Designing a minibinder against a Geomicrobium SLH domain-containing protein

The target, an SLH domain-containing protein from an unclassified Geomicrobium, or possibly one domain of it: MTESPFADVPASNVYADVATVMKETGIMVGQQNNTIFNAGEGLTREQMASVLVRAFDLESLGGNPEVIDLNDSSDVHRENILILTEHGITQTEDQRFRPREVVNRGQMALFIDRILTNVHVE

The starting binder, 67 residues long: MTNEELLELLQQQAEEYARRGMPEVARAFAHIREQLRRMIEKAGGRETRSLRIRQPLVILMIPLPPN

Folding the sequences together gives this model.
């Protein structure tokens, strides 16, 4: 790969090919085309919410879950946070999602595991 | 990276988190490994939409050595 699709993932990064595939499949849609992927430092929780909703084709169940800090998230992630919460994937203590916190790999694995457990995925 | 290599790396992560005393995370990696294995088996050597989209997410969870 001679060019990276994200400013924070240079072409020499070990995850550059993964980032390219994620951009090409639409799982990671970059604001301003190149701002979202940060493989060495992790995603924010709101970014992860959108990635997971897209990757697993999650849909609203028509509920209205309470997320008291939803306004801390950017507009593009808010619906996806609610979708995750409806499916029981978020462990919200005090009804807070904490959208700006960075996710580590263990937390990402826990979210994916809950999707696989709670949602019929094909 | 081959599917067999990815499955092995997921197993190694499950074992590592278990050694660190984090059994919930360890079980998550083991469950993800098994579900990916089943997806690969069901695909029968083809690249399905599910594999193309979900494998990159699984690779992100694995610390890879720098180039």

The site is largely helical and hydrophobic. Binder helix 2 lies along target Ala109, Leu110, Asp113 and Leu116, while helix 3 covers a surface that includes Tyr15, Val18, Phe37, Ala55 and Met108. All structures and effects on binding here are a prediction model's guesses, presumably reasonable but not measured.

1. Q: What comes of arginine in place of binder Glu24 and glutamine in place of Met61? Glu24 touches target Leu110 and forms a salt bridge with Arg114; Met61 rests against target Met108, Ala109 and Ile112. A: The pair is predicted to destabilize the complex greatly. No reliable pose emerges. Repulsion from target Arg114 and a polar amide in a hydrophobic patch are both plausible causes.

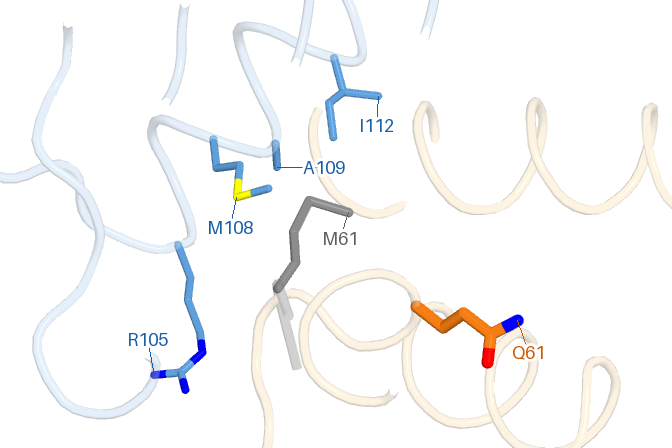
Glutamine (orange) in place of binder Met61 (gray), overlaid on the earlier pose, with target Arg105, Met108, Ala109 and Ile112 (blue). Dashes in these pictures mark polar contacts in a single prediction; the description keeps to bonds found in a majority of the models.

2. Q: Binder Pro63, at the end of helix 3, touches target Arg105. What does phenylalanine in place of Pro63 do? A: A large stabilization is predicted, and this becomes the running best. The pose shifts, the ring meets target Ser4, Pro5, Phe6, Val14 and Tyr15, and binder Leu9 and Gln13 reach target Phe6 and Arg105, respectively. The added packing probably outweighs the backbone hydrogen bonds lost at binder Leu60 and Ile62.

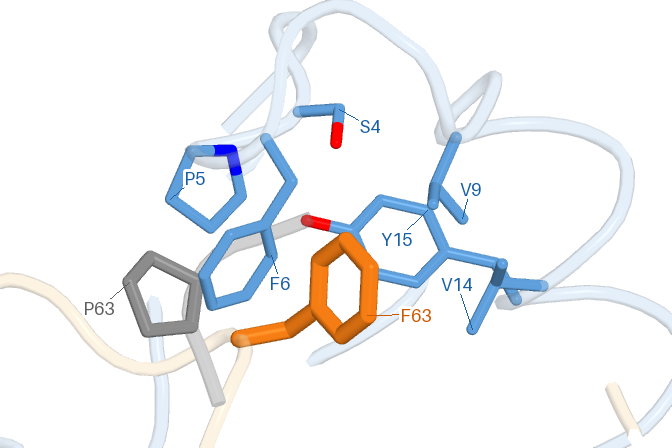
Phenylalanine in place of binder Pro63, with the old binder overlaid on the new pose, near target Pro5, Phe6, Val14 and Tyr15.

3. Q: How does helix 2 take tyrosine in place of both Ala28 and Arg38? Ala28 sits against target Ala109, Leu110 and Asp113; Arg38 has no lasting target contact. A: The edits are predicted to destabilize the complex. Tyr28 keeps the same neighbours and Tyr38 finds none, while binder Leu9, Gln13 and Val25 lose packing. A ring at position 28 may crowd a close fit.

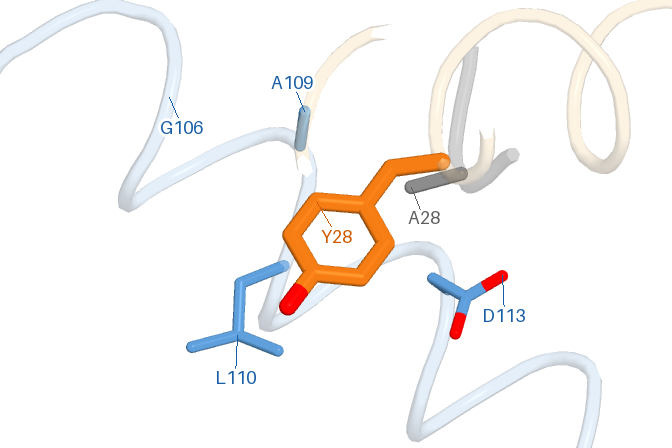
Tyrosine in place of binder Ala28, beside target Ala109, Leu110 and Asp113.

4. Q: What about tryptophan in place of binder Arg49 and valine in place of Leu64? Arg49, in helix 3, pairs with target Asp57. Leu64, in the following loop, touches target Leu43, Val103, Asn104, Arg105 and Met108. A: The modelled complex is less stable than with the running best. The pose shifts, Trp49 has no steady partner, and Val64 misses target Met108. Either the lost salt bridge or the shorter side chain could be responsible.

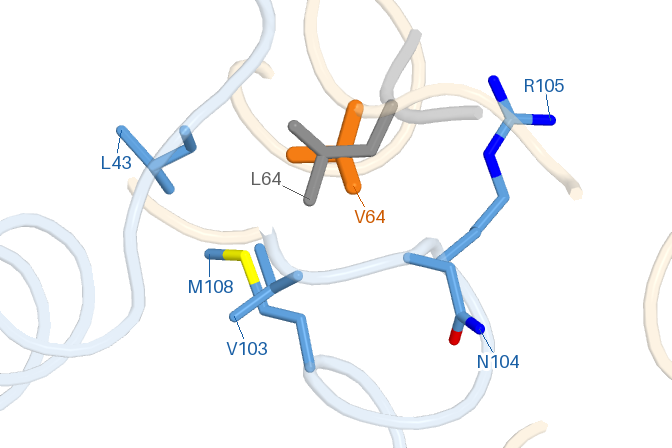
Valine in place of binder Leu64, among target Leu43, Val103, Arg105 and Met108.

5. Q: Binder Gln13, in helix 1, hydrogen-bonds to target Arg105, and binder Ala28 faces target Ala109, Leu110 and Asp113. What follows from tryptophan in place of Gln13 and leucine in place of Ala28? A: Strong destabilization is predicted. Trp13 touches target Arg105 without the hydrogen bond. Leu28 keeps alanine's contacts, but nearby binder Val25 loses target Gly106 and Leu110, again suggesting crowding, though neither edit is isolated.

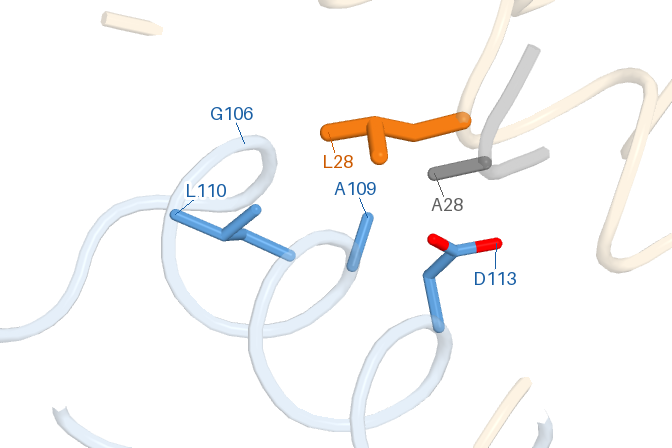
Leucine in place of binder Ala28, with target Gly106, Ala109, Leu110 and Asp113.

6. Q: How does the binder fare with tyrosine in place of His31 and phenylalanine in place of Leu57? His31, in helix 2, hydrogen-bonds to target Asp113 and touches Leu116. Leu57, in helix 3, nestles among target Leu52, Ala55, Phe56, Met108 and Ile112. A: Together they are predicted to destabilize the complex severely. The pose is too uncertain for contacts to explain why, although either ring might be too bulky.

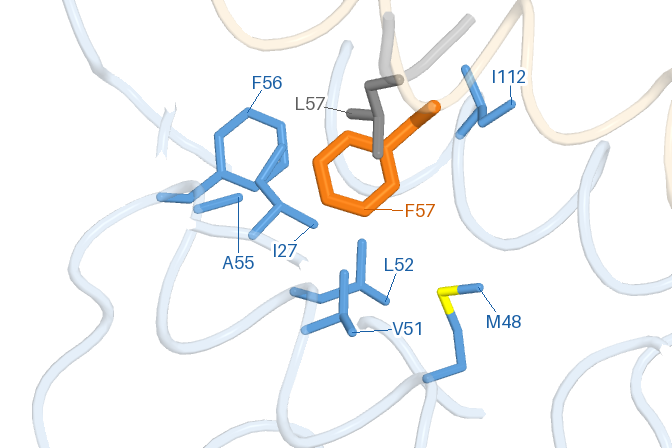
Phenylalanine in place of binder Leu57, with target Leu52, Ala55, Phe56 and Ile112.

7. Q: What if phenylalanine in place of binder Leu57, in that same pocket, comes with asparagine in place of Gln13, the partner of target Arg105? A: This is predicted to destabilize the complex. Asn13 keeps the hydrogen bond but not the packing, and in a shifted pose Phe57 touches only target Ile112. The flat ring seems to fit less well than branched leucine, though the shorter Asn13 may contribute.

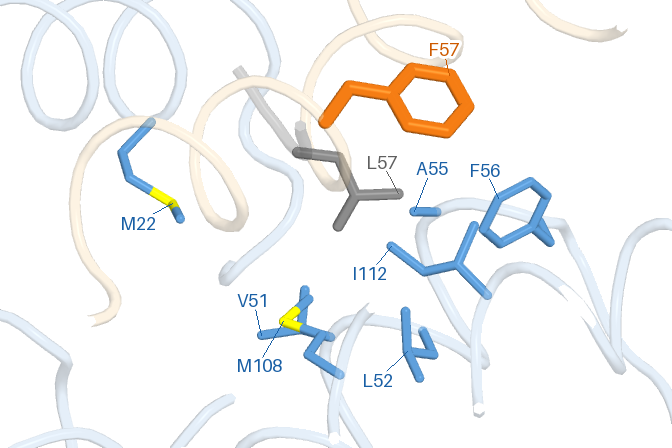
Phenylalanine in place of binder Leu57, near target Leu52, Phe56, Met108 and Ile112.

8. Q: Binder Tyr17, in helix 1, grazes target Arg105 and Gly106, while binder His31 contacts target Asp113 and Leu116. What do phenylalanine in place of Tyr17 and arginine in place of His31 do? A: The prediction is a destabilized complex. Phe17 only brushes target Gly106; Arg31 forms a salt bridge with target Asp113 but leaves Leu116. The binder shifts, and its Arg52 takes over from Arg49 at target Asp57. These mixed changes offer no clear cause.

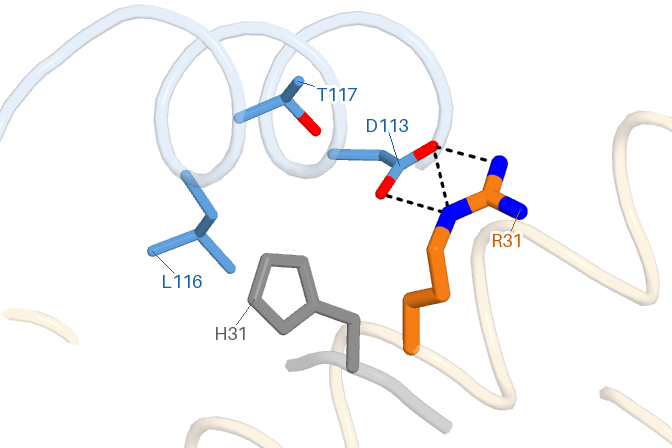
Arginine in place of binder His31, beside target Asp113, Leu116 and Thr117.

9. Q: What does arginine in place of binder His31, next to target Asp113 and Leu116, do alone? A: Predicted stability is about unchanged, and the edit is not kept. The salt bridge to target Asp113 apparently just offsets histidine's lost contacts. This implicates binder Phe17 in trial 8, alone or in combination with Arg31.

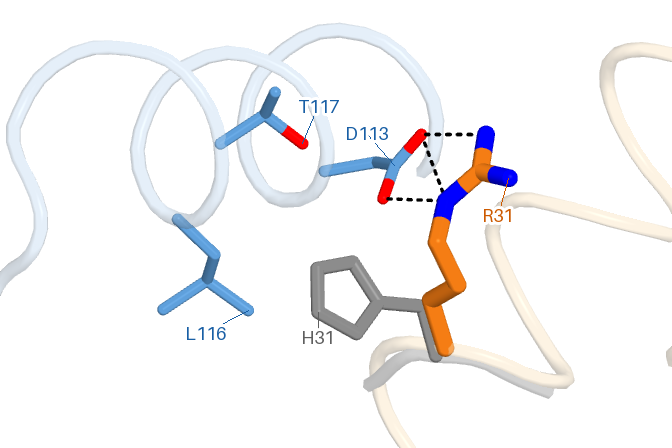
Arginine in place of binder His31, with target Asp113, Leu116 and Thr117.

10. Q: How does helix 1 take aspartate in place of Leu9 and phenylalanine in place of Tyr17? Leu9 leans on target Phe6, and Tyr17 skims target Arg105 and Gly106. A: The computed complex is greatly destabilized. Asp9 makes no steady contact, Phe17 settles on target Gly106, and the shifted binder's Leu57 loses target Leu52 and Met108. A carboxylate is a poor partner for an aromatic ring, which probably adds to any cost of Phe17.

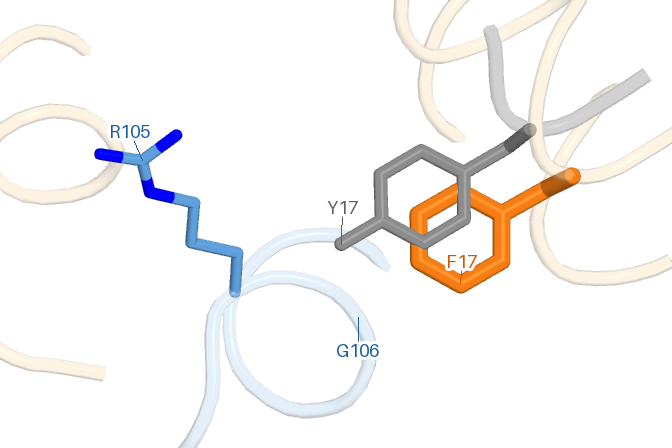
Phenylalanine in place of binder Tyr17, near target Arg105 and Gly106.

11. Q: What results from histidine in place of binder Arg54 and proline in place of Leu64? Arg54, in helix 3, touches target Phe56. Leu64 occupies the patch around target Leu43 and Val103, its backbone hydrogen-bonded to Arg105. A: The edits are predicted to destabilize the complex sharply. The pose moves. His54 keeps target Phe56 and bonds to the Ala55 backbone, but Pro64 merely grazes target Tyr15 and Ala39. Rigid and lacking a backbone NH, proline probably cannot anchor the loop as leucine does.

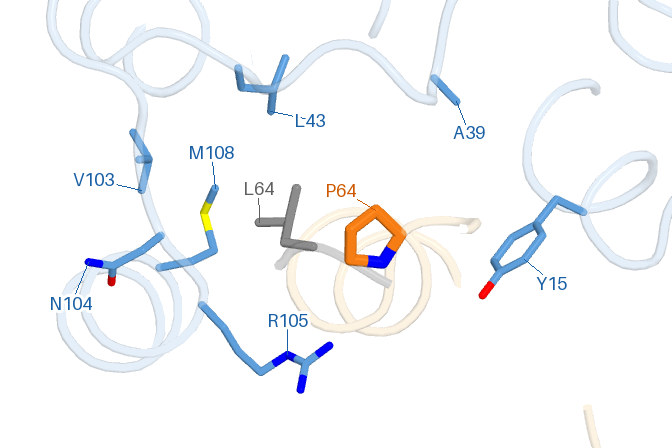
Proline in place of binder Leu64, with target Tyr15, Ala39, Leu43 and Arg105.

12. Q: Binder Pro56, in helix 3, touches target Val21, and binder Leu64 holds the patch around target Leu43 and Arg105. What about alanine in place of Pro56 and phenylalanine in place of Leu64? A: The pair is predicted to stabilize the complex and joins Phe63 in the running best. Ala56 keeps target Val21, Phe64 moves to target Tyr15, Ile36 and Phe37, and binder Arg52 pairs with target Glu24 as the bridge to target Asp57 disappears. Aromatic packing and alanine's preference for helices may both help.

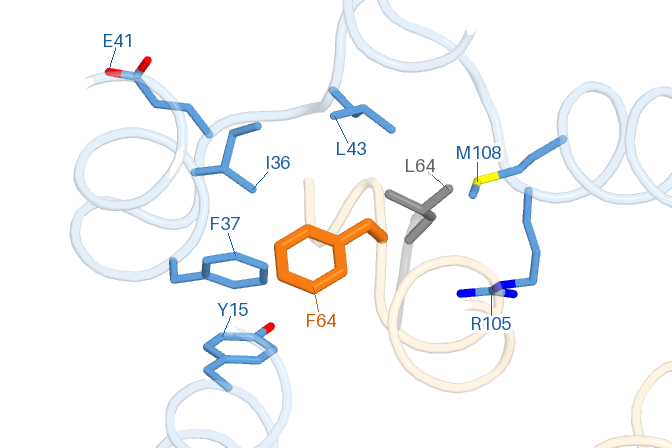
Phenylalanine in place of binder Leu64, with target Tyr15, Ile36, Phe37 and Leu43.

13. Q: Binder Gln12, in helix 1, lightly touches target Phe6. What does glutamate in place of Gln12 do? A: Predicted stability hardly moves, so the running best stands. Glu12 makes the same glancing contact, and its charge seems to find no partner.

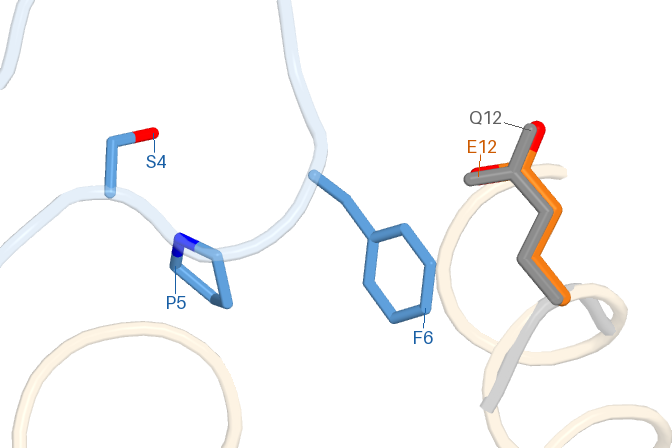
Glutamate in place of binder Gln12, near target Ser4, Pro5 and Phe6.

14. Q: What comes of lysine in place of binder Gln35 and isoleucine in place of Ala56? Gln35, in helix 2, touches target Leu116, and Ala56 touches target Val21. A: A large destabilization is predicted. Lys35 keeps its neighbour, but Ile56 meets target Met22 and Ala55 in a shifted pose, and the salt bridge to target Glu24 breaks. The branched side chain may displace helix 3, though lysine's share is unknown.

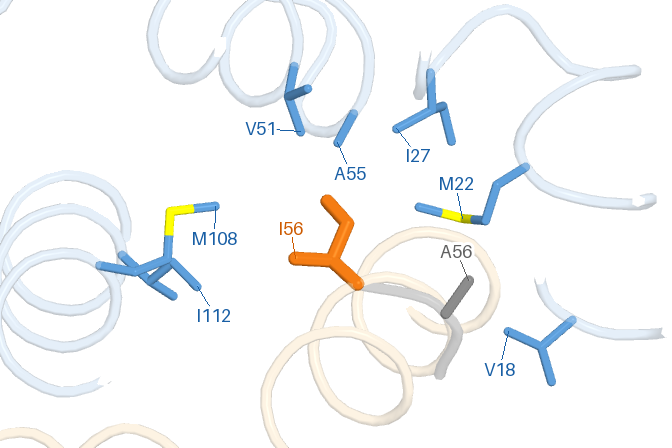
Isoleucine in place of binder Ala56, among target Val18, Met22, Ile27 and Ala55.

15. Q: Binder Ile59, in helix 3, lies against target Val14 and Val18. How does methionine in place of Ile59 fare? A: The modelled complex is about as stable as before, and isoleucine stays. Met59 touches the same valines, suggesting that either hydrophobic shape serves.

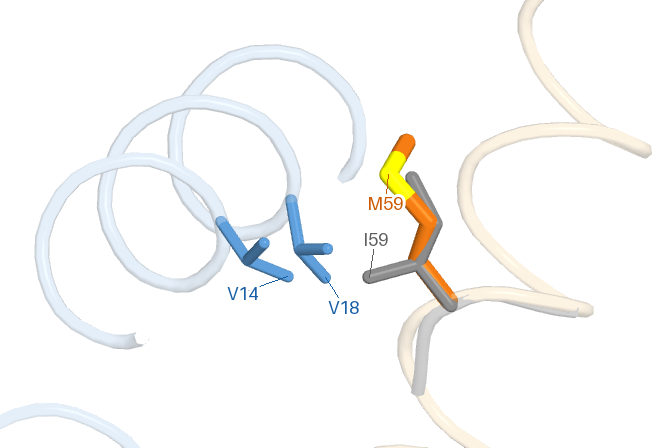
Methionine in place of binder Ile59, beside target Val14 and Val18.

16. Q: Binder Arg49 now touches target Thr25, and binder Phe63 touches target Val14. What follows from tyrosine in place of Arg49 and isoleucine in place of Phe63? A: They are predicted to destabilize the complex. Tyr49 keeps target Thr25, while Ile63 meets target Tyr15 and Ala39 and binder Phe64 loses target Tyr15. Isoleucine may disturb the neighbouring aromatic packing, although losing arginine's charge could also matter.

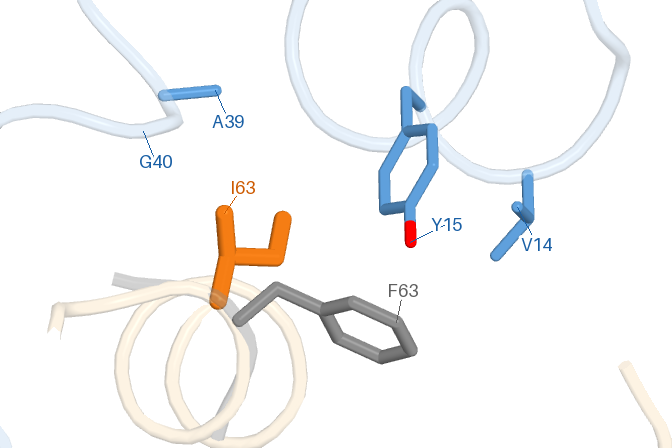
Isoleucine in place of binder Phe63, with target Val14, Tyr15 and Ala39.

The overall best, from trial 12, is predicted to form a far more stable complex than the starting binder. It carries alanine in place of Pro56 and phenylalanine in place of both Pro63 and Leu64: MTNEELLELLQQQAEEYARRGMPEVARAFAHIREQLRRMIEKAGGRETRSLRIRQALVILMIFFPPN

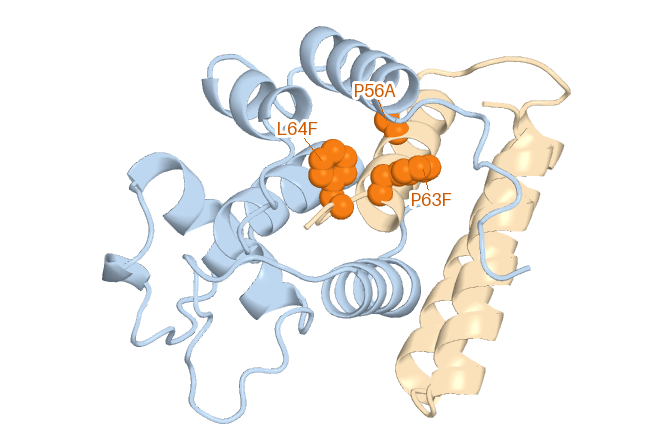
The whole final complex, with the target pale blue, the binder pale orange and side chains that differ from the start as orange spheres.

The predictions favor a hydrophobic face on binder helix 3, with Ile53, Leu57, Ile59, Leu60 and Met61, followed by phenylalanines at 63 and 64 against target Val14, Tyr15, Ile36 and Phe37. Only Phe63 shows a predicted gain in isolation. Elsewhere on the binder they favor small residues at 28 and 56, leucine at 9 against target Phe6, retention of Gln13 and Tyr17, and histidine or arginine at 31 for target Asp113. Methionine at 59 and glutamate at 12 are tolerated.

The cautions rest on paired edits and are less certain: the predictions disfavor bulk at binder positions 28 and 56, a ring at 57, polar side chains at 9 and 61, isoleucine at 63, and valine or proline at 64.